Minibinder variants against an HTH hxlR-type domain-containing protein

The target is an HTH hxlR-type domain-containing protein from Methanobacteriaceae.

Target sequence: MKDEVCPIFDVTNFFNRKWILCIMMDMFRGKNRFKEFKQSNPSLSNYILSQTLKDMEKKDLIKKVRIDHSIKYELTPKGLKANKMLYEMTLFSLSELECSKLNEKTKNALFKEYKKALCDDYNEK

Starting binder sequence: GPLTLNDVVEILEDLGQHRKARKLRRLLREGTDAEIAAFIRVLIRFFQGQFAALMADTDNDPKINRLEAAYVQQIIRGLRRLLRRYQ

Predicted structure:
């Protein structure tokens, strides 16, 4: 057994592509289409985005929904469970990492946005 | 601008190809030109496989697949140009 499984190691291996967390955050903010993920992440190439979405499907974080002649992506129940983790990661970054160095206006705007996307919608229930 | 090997490291990391990214990063610090050239050839074959998979993929929008394939071809061309520098 590789099986002396460390939960932290398990999680870091599972989220081994940096864009997965960014795309999941976009989805909690209401984005669900390929072009919206591109618009939110201008430096993200079509190739990397497509490969990231395929990996997220394989990992059961998202599913494709085909509506008429278009495709939407939806978080699965497993993907939805990552909400609290993303929120706490955001708080840590704003308080302790590079984002803590942003001016107070910017930090407050990010905090409000992320709290609304992650905390208020999912934690109030 | 023209593709650099540091750009390739970032692409590999974004793809979750962490072993390849670490090896390329190490070779850039301390590898010989011959070792770098050999690994560029490995990377060319890897991206050629990615191109073939994109051309065979029927699950995605064909327009998106073609744009991705063109991007991968640019990576391959850039890697071939870089290979000539290291011989």
């Amino acid at each position: 057994m590789k099986d002396e499984v460390c939960p932290i190691f398990d999680v870091t291996n599972f989220f081994n592509r940096k864009w997965i967390l960014c795309i999941m955050m976009d989805m909690f903010r209401g984005k669900n289409r390929f072009k919206e993920f591109k618009q939110s992440n201008p430096s993200l190439s079509n190739y990397i985005l497509s490969q990231t979405l395929k990996d997220m499907e394989k990992k059961d974080l998202i599913k494709k929904v085909r509506i008429d002649h278009s495709i939407k992506y939806e978080l699965t129940p497993k993907g939805l469970k990552a909400n609290k983790m993303l929120y706490e990661m955001t708080l840590f970054s704003l308080s302790e990492l590079e984002c803590s160095k942003l001016n107070e206006k910017t930090k407050n705007a990010l905090f409000k946005e992320y709290k609304k996307a992650l905390c208020d919608d999912y934690n109030e229930k | 601008g023209p593709l650099t090997l540091n750009d390739v490291v970032e692409i590999l990391e974004d793809l979750g190809q962490h072993r390849k990214a670490r090896k390329l990063r190490r070779l850039l610090r301390e590898g010989t030109d011959a070792e770098i050239a050999a690994f560029i050839r490995v990377l060319i074959r890897f991206f050629q496989g990615q191109f073939a998979a994109l051309m065979a993929d029927t699950d995605n929008d064909p327009k998106i697949n073609r744009l991705e394939a063109a991007y991968v071809q640019q990576i391959i061309r850039g890697l071939r140009r870089l290979l000539r520098r290291y011989q």

All structures and binding effects described here come from computation, and none has been measured.

The first candidate combines I11V, D57L, E68D and Y71E. In the starting binder, Ile11 grazes target Ile48 and Asp57 forms a salt bridge with target Lys54. On the binder's fourth helix, Glu68 rests against target Asn46 and Tyr47 and hydrogen-bonds to Ser50, while Tyr71 lies against target Ser45 and Tyr47.

The modelled interaction gets much stronger, and this candidate becomes the baseline. Binder Glu71 hydrogen-bonds to target Ser45 and the backbone of Tyr47, and binder Asp68 reaches that backbone too while keeping the earlier contacts. A target helix begins here, and the exposed backbone NH groups at a helix start generally welcome acidic side chains. That may outweigh the loss of two salt bridges, from binder Asp57 to target Lys54 and from binder Asp59 to target Arg66, though no single swap can be credited.

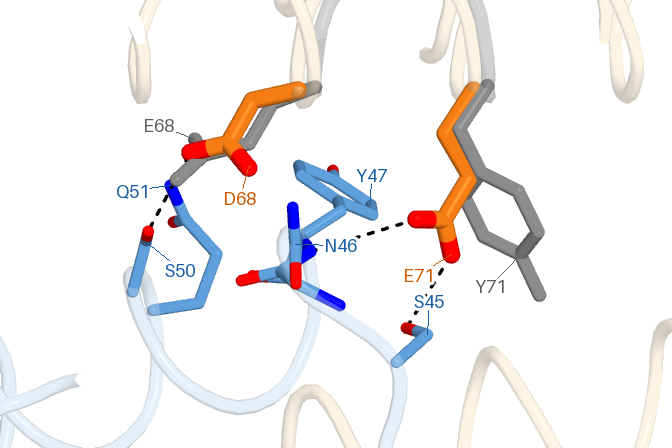
E68D and Y71E near target Ser45, Asn46, Tyr47 and Ser50, with old side chains in gray, new ones in orange and target residues in blue. In every panel, a dashed line is a polar contact in that particular model; the text follows the consensus of the predictions, so the two can differ.

E71K reverses the charge of the binder glutamate that bonds to target Ser45 and the Tyr47 backbone. The modelled interaction becomes much weaker, and the binder can no longer be placed reliably. Lysine's side chain cannot accept hydrogen bonds, and its positive charge probably suits the helix start poorly.

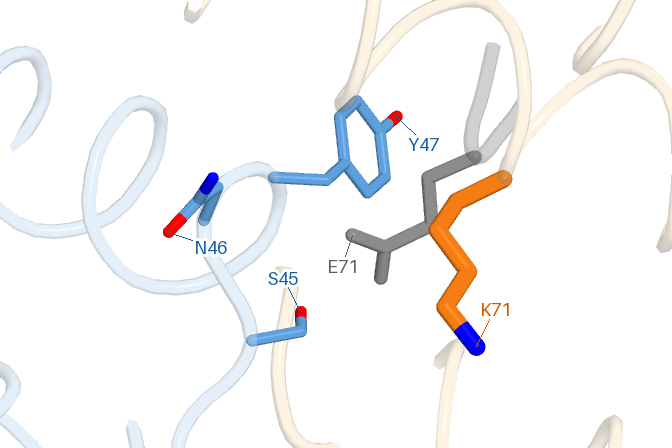
E71K beside target Ser45, Asn46 and Tyr47.

L57D returns aspartate to a binder loop position where leucine only brushes target Lys54. The result is a far weaker modelled interaction, with no dependable binding arrangement. The contacts do not explain this, since aspartate here pairs with that lysine in the starting design.

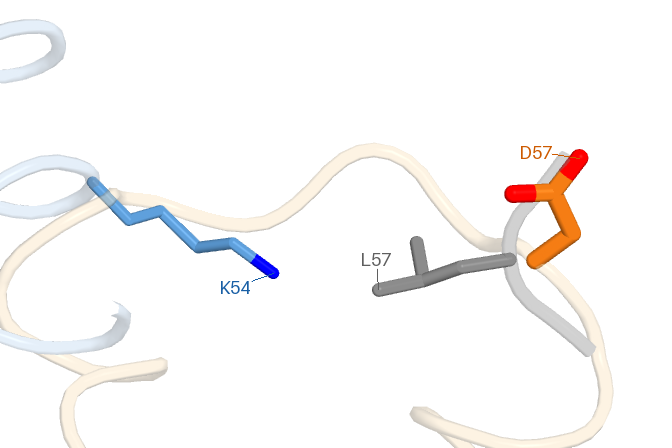
L57D near target Lys54, with the variant laid onto the baseline's pose.

Another candidate carries L15S, G16E, H18S and I64G. Binder Leu15 nestles against target Tyr47, Ile48 and Gln51, and its backbone bonds to target Arg17, which binder Gly16 grazes. Binder His18 bonds to the backbone of target Asn16, and binder Ile64 leans on target Phe34. Together the swaps weaken the modelled interaction sharply and leave the binder's placement uncertain. Removing hydrophobic bulk from two patches is a plausible cause, although the individual effects cannot be separated.

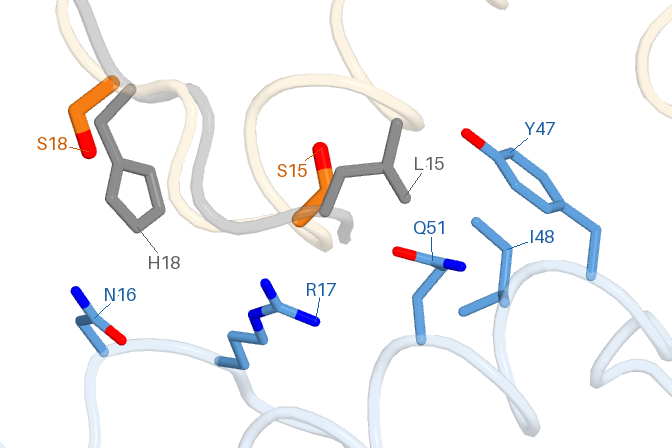
L15S and H18S, overlaid on the baseline's pose, with target Asn16, Arg17, Tyr47, Ile48 and Gln51.

L67F and D68F put neighboring aromatic rings on the fourth helix. Binder Leu67 has only a glancing contact with target Asn46, whereas binder Asp68 bonds to target Ser50 and the Tyr47 backbone. The modelled interaction is much weaker, and no trustworthy pose emerges. The rings may be too bulky for a place where the two helices come close.

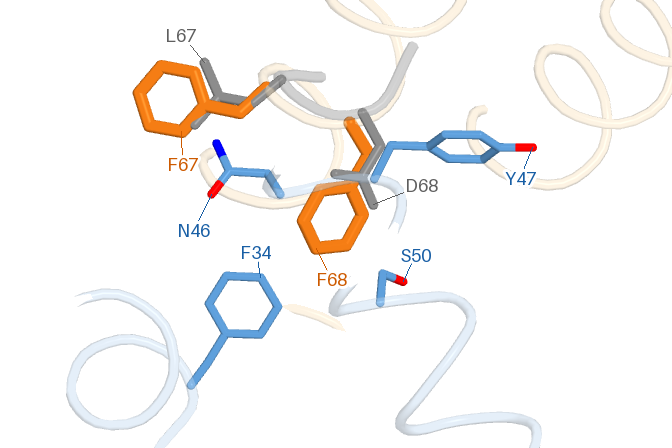
L67F and D68F with target Phe34, Asn46, Tyr47 and Ser50.

D68G and E71Q neutralize both binder acids that bond to the backbone of target Tyr47. This pair greatly weakens the modelled interaction, leaving the complex poorly defined. Glycine may loosen the binder helix, and glutamine lacks the charge that seems to suit the target's helix start. Either could be responsible.

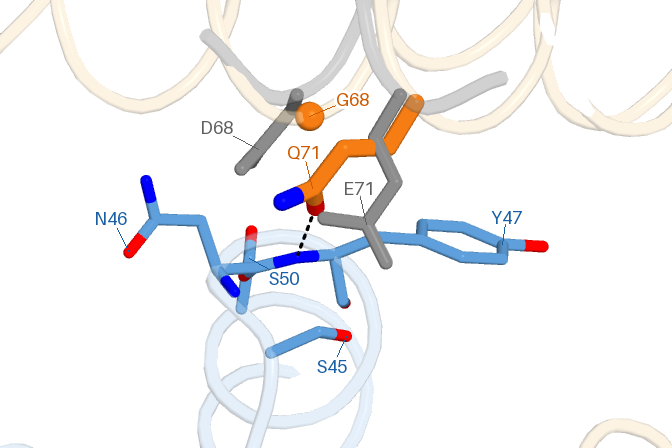
D68G and E71Q facing target Ser45, Asn46, Tyr47 and Ser50.

D68A trims binder Asp68 to a methyl side chain, removing the group that bonds to target Ser50 and the Tyr47 backbone. The modelled interaction gets stronger, and the swap joins the baseline. Ala68 still touches target Asn46 and Tyr47, while binder Phe47 and Gln50 now settle against target Tyr47 and binder Leu67 against target Asn46. Binder Glu71 gives up its bond to target Ser45 but bonds to Asn46 and to the backbone of both Asn46 and Tyr47. A small, helix-friendly residue apparently lets the surfaces fit more closely, which seems worth more than the aspartate's hydrogen bonds.

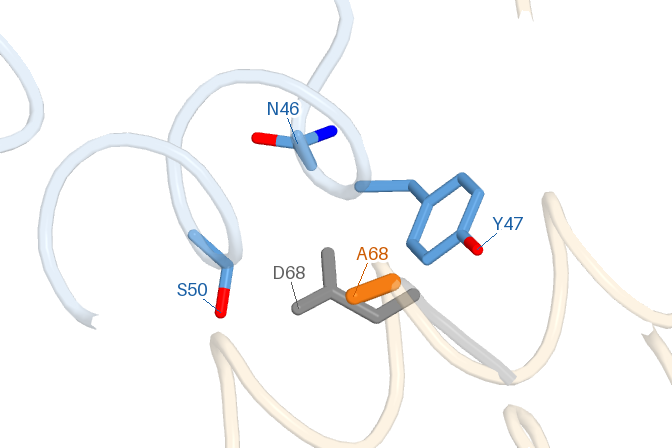
D68A next to target Asn46, Tyr47 and Ser50.

The next candidate pairs D61V with E71L. Binder Asp61 lies in a loop that skims target Ile71, and binder Glu71 makes the hydrogen bonds just described. The modelled interaction turns much weaker, with no reliable placement. Leucine's side chain cannot make those bonds, so E71L is the likelier cause, though D61V may contribute.

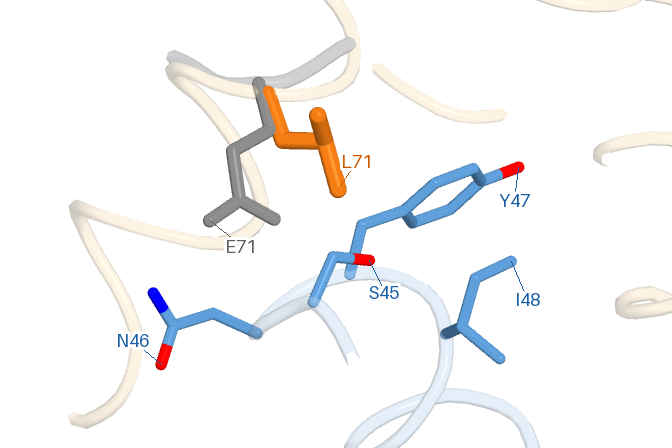
E71L, superimposed on the baseline's pose, with target Ser45, Asn46, Tyr47 and Ile48.

L15Y and I64M reshape two hydrophobic contacts, binder Leu15 against target Tyr47, Ile48 and Gln51, and binder Ile64 against target Phe34. A much weaker modelled interaction follows, and the pose is too uncertain to interpret. Tyrosine may not fit the space leucine fills, but the more flexible methionine cannot be ruled out.

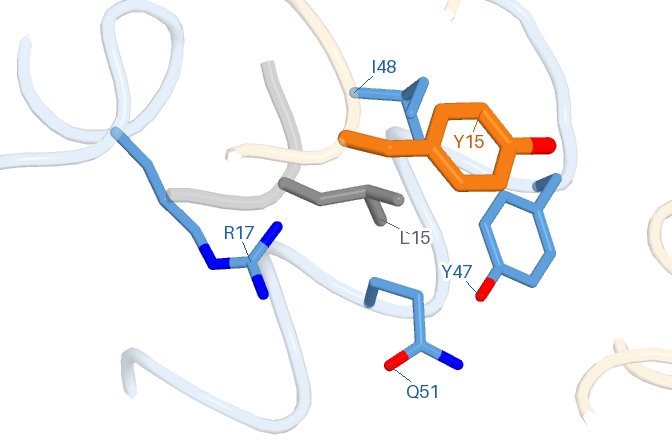
L15Y among target Arg17, Tyr47, Ile48 and Gln51.

E71R places arginine where the binder's glutamate bonds to target Asn46 and the adjoining backbone. The modelled interaction weakens greatly. Arg71 still lies against target Tyr47 but makes none of those hydrogen bonds. As with lysine, this suggests that the site prefers a negatively charged acceptor and that a long polar side chain is not enough.

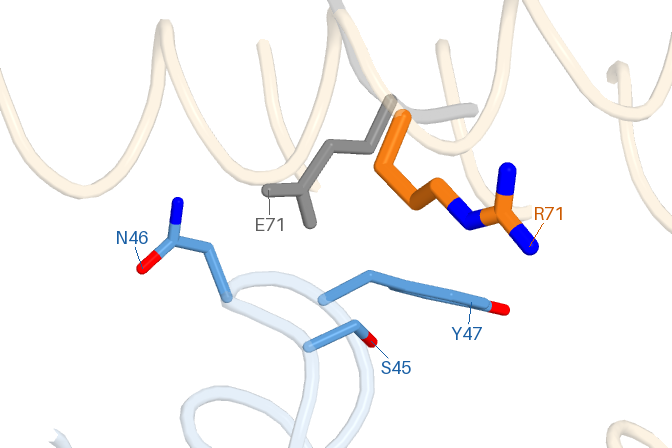
E71R alongside target Ser45, Asn46 and Tyr47.

A68W puts tryptophan in place of the binder alanine that sits against target Asn46 and Tyr47. This makes the modelled interaction far weaker, even though Trp68 keeps both contacts and adds a hydrogen bond to target Ser50. Those contacts alone do not account for the drop. The large ring possibly interferes with the close fit that alanine permits.

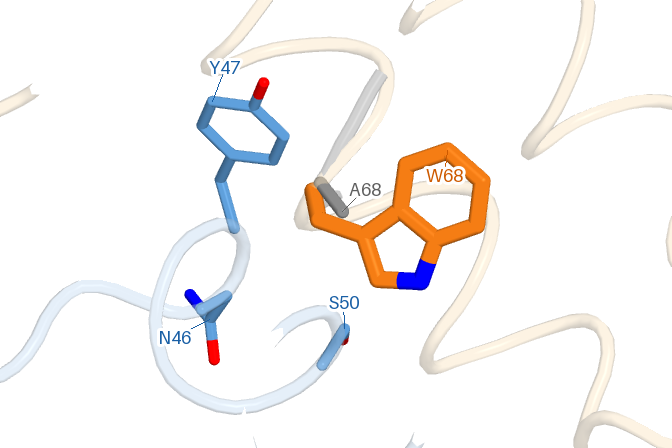
A68W with target Asn46, Tyr47 and Ser50.

G16Y, F47W, N60E and I64V come together in one candidate. Binder Gly16 grazes target Asn16 and Arg17, binder Phe47 meets target Tyr47, binder Asn60 bonds to target Lys64, and binder Ile64 rests on target Phe34. The modelled interaction comes out much weaker.

Several new contacts look attractive: Tyr16 reaches target Arg17, Ile20 and Asp55, Trp47 bonds to target Tyr47, and Glu60 forms a salt bridge with target Lys64, while Val64 stays on target Phe34. However, Glu60 also approaches the like charge of target Glu57, binder His18 loses its bond to target Asn16, and binder Gln50 no longer presses against target Tyr47. Repulsion and disturbed neighbors may together outweigh the gains.

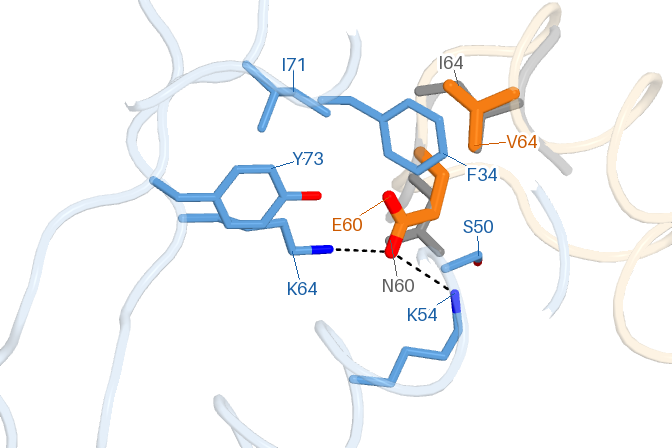
N60E and I64V near target Phe34, Lys54, Lys64 and Ile71.

L15Y appears again, now with E71H. The swaps replace the binder leucine that contacts target Tyr47, Ile48 and Gln51 and the binder glutamate at the target's helix start. The modelled interaction is far weaker, and the binder finds no convincing position. Both candidates containing Tyr15 fare poorly, but neither isolates it, and losing Glu71 could be sufficient here.

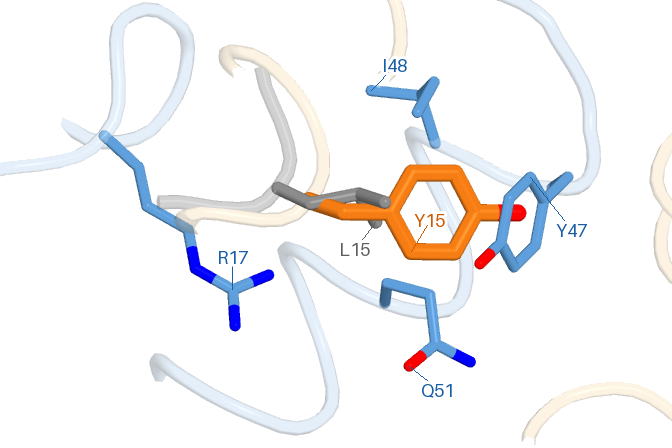
L15Y, laid onto the baseline's pose, with target Arg17, Tyr47, Ile48 and Gln51.

V72W enlarges a valine on the binder's fourth helix that touches target Tyr47. The swap leaves the modelled interaction much weaker. Trp72 still meets the tyrosine, but binder Gln50 loses both its hydrogen bond and its packing there, and binder Asp59 loses a backbone bond to target Lys64. The added bulk probably displaces the surrounding interface.

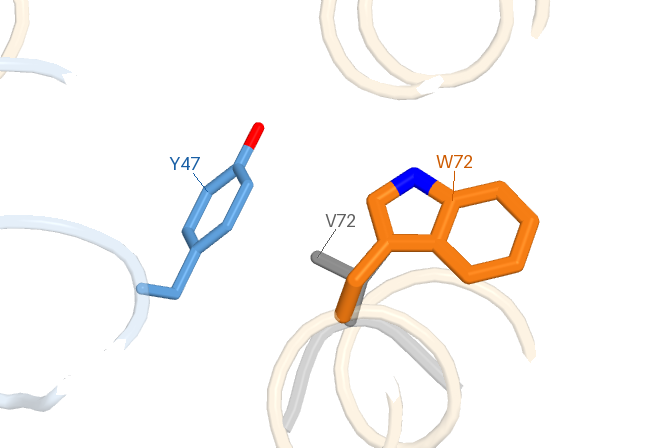
V72W against target Tyr47.

D59P and I75L alter two separate contacts. Binder Asp59 forms a salt bridge with target Lys64 and bonds through its backbone to Lys64 and Arg66, while binder Ile75 touches target Tyr47. The modelled interaction is essentially unchanged, and the baseline stays. Neither new residue keeps a consistent target contact, and binder Asn60 also loses its bond to target Lys64. These contacts appear dispensable, unless some other effect of the swaps offsets their loss.

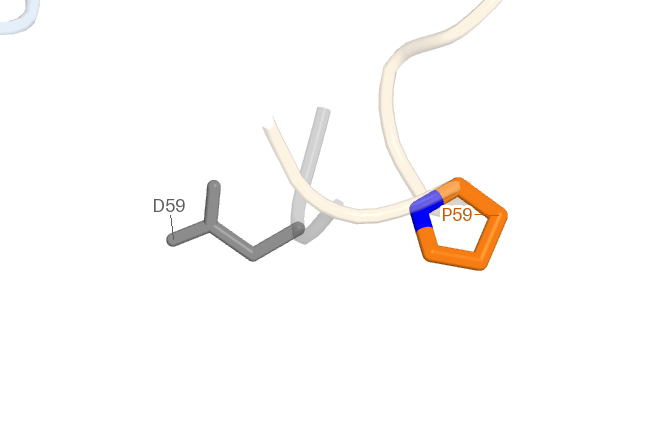
D59P, with the old binder laid onto the new pose and no target residue near enough to draw.

D61S removes the charge from the binder loop residue that skims target Ile71. The modelled interaction holds about level, and the swap is not carried forward. Serine makes the same faint contact, suggesting that this position contributes little.

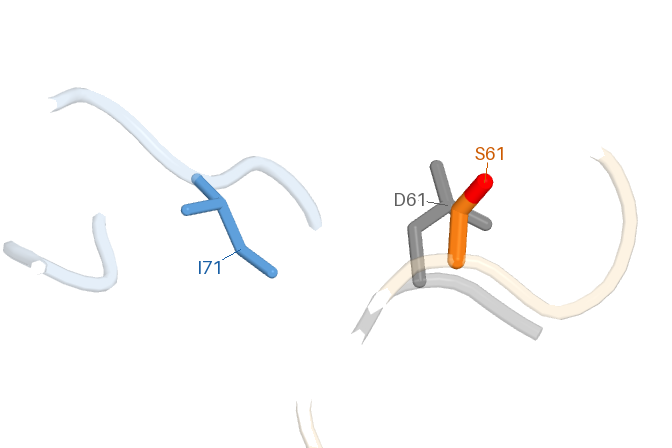
D61S near target Ile71.

D14V changes an aspartate on the binder's first helix that lies against target Trp19 and Ile48. The modelled interaction gets weaker. Val14 keeps target Ile48 and picks up Lys18 but leaves Trp19. Losing the tryptophan contact may be the cost, and valine also cannot accept the hydrogen bond that aspartate takes from it in the starting design.

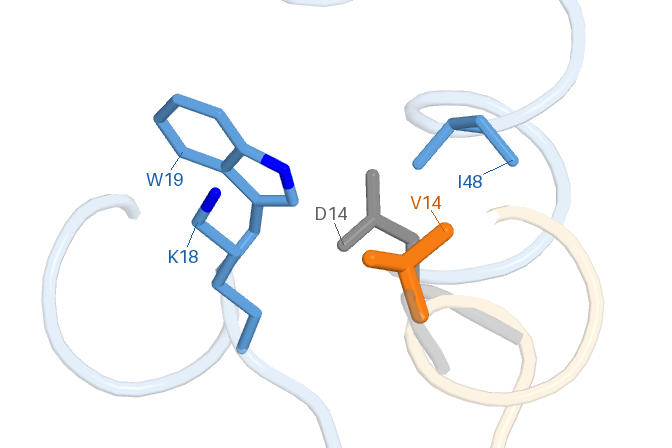
D14V with target Lys18, Trp19 and Ile48.

L57D and N60G both fall in the loop before the binder's fourth helix, where Leu57 has no lasting target contact and Asn60 bonds to target Lys64. The modelled interaction grows stronger, and both swaps enter the baseline. Asp57 restores the salt bridge to target Lys54, while Gly60 only grazes target Lys64 and Ile71. Binder Asp59 regains its salt bridge to target Arg66, despite coming near target Glu57.

L57D alone makes the modelled interaction much weaker in the earlier baseline, so its effect seems to depend on context. Glycine may let the loop bend toward the target's basic residues, or the fit around binder Ala68 may make the difference.

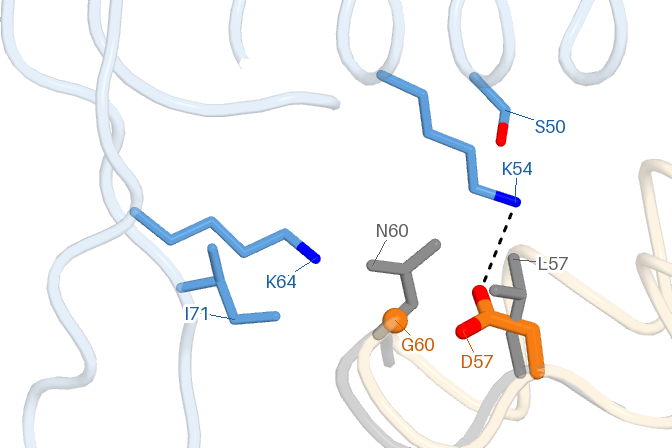
L57D and N60G with target Ser50, Lys54, Lys64 and Ile71.

This candidate is the best of the series, with a confidently predicted interface and a much stronger modelled interaction than the start. Its net swaps are I11V, N60G, E68A and Y71E.

Final binder sequence: GPLTLNDVVEVLEDLGQHRKARKLRRLLREGTDAEIAAFIRVLIRFFQGQFAALMADTDGDPKINRLAAAEVQQIIRGLRRLLRRYQ

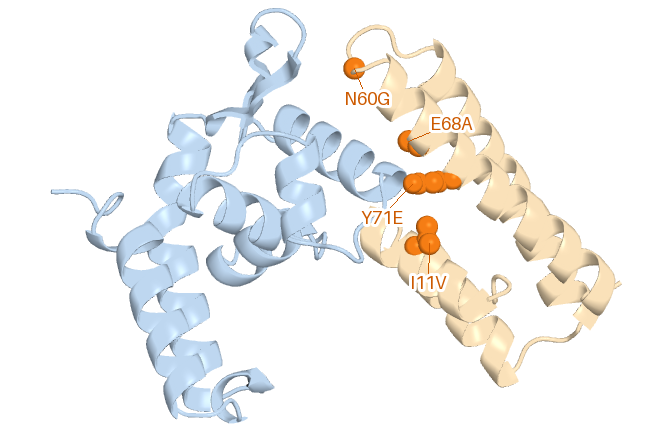
The whole final complex, with the target in pale blue, the binder in pale orange and side chains that differ from the start as orange spheres.

The predictions favor a binder built around target Tyr47 and the start of its helix. Binder Leu15, Phe47, Gln50, Leu54, Ala68, Val72 and Ile75 surround that tyrosine with a mostly hydrophobic surface, and binder Glu71 bonds to the exposed target backbone. Glutamate is the clearest preference, since every candidate that replaces it has a much weaker modelled interaction, including the single swaps to lysine and arginine. At binder position 68, alanine is favored over both aspartate and tryptophan.

Around this center, the predictions support keeping binder Asp14 against target Trp19. The best design also retains binder His18 at target Asn16 and binder Ile64 at target Phe34, although neither is tested alone. In the binder loop, Asp57 and Asp59 pair with target Lys54, Lys64 and Arg66 in the presence of Gly60, while positions 59 and 61 tolerate some change. The things to avoid are positive charge at binder position 71, large aromatics at 68 and 72, probably major changes of size at 15, and added contacts that disturb the fit around target Tyr47.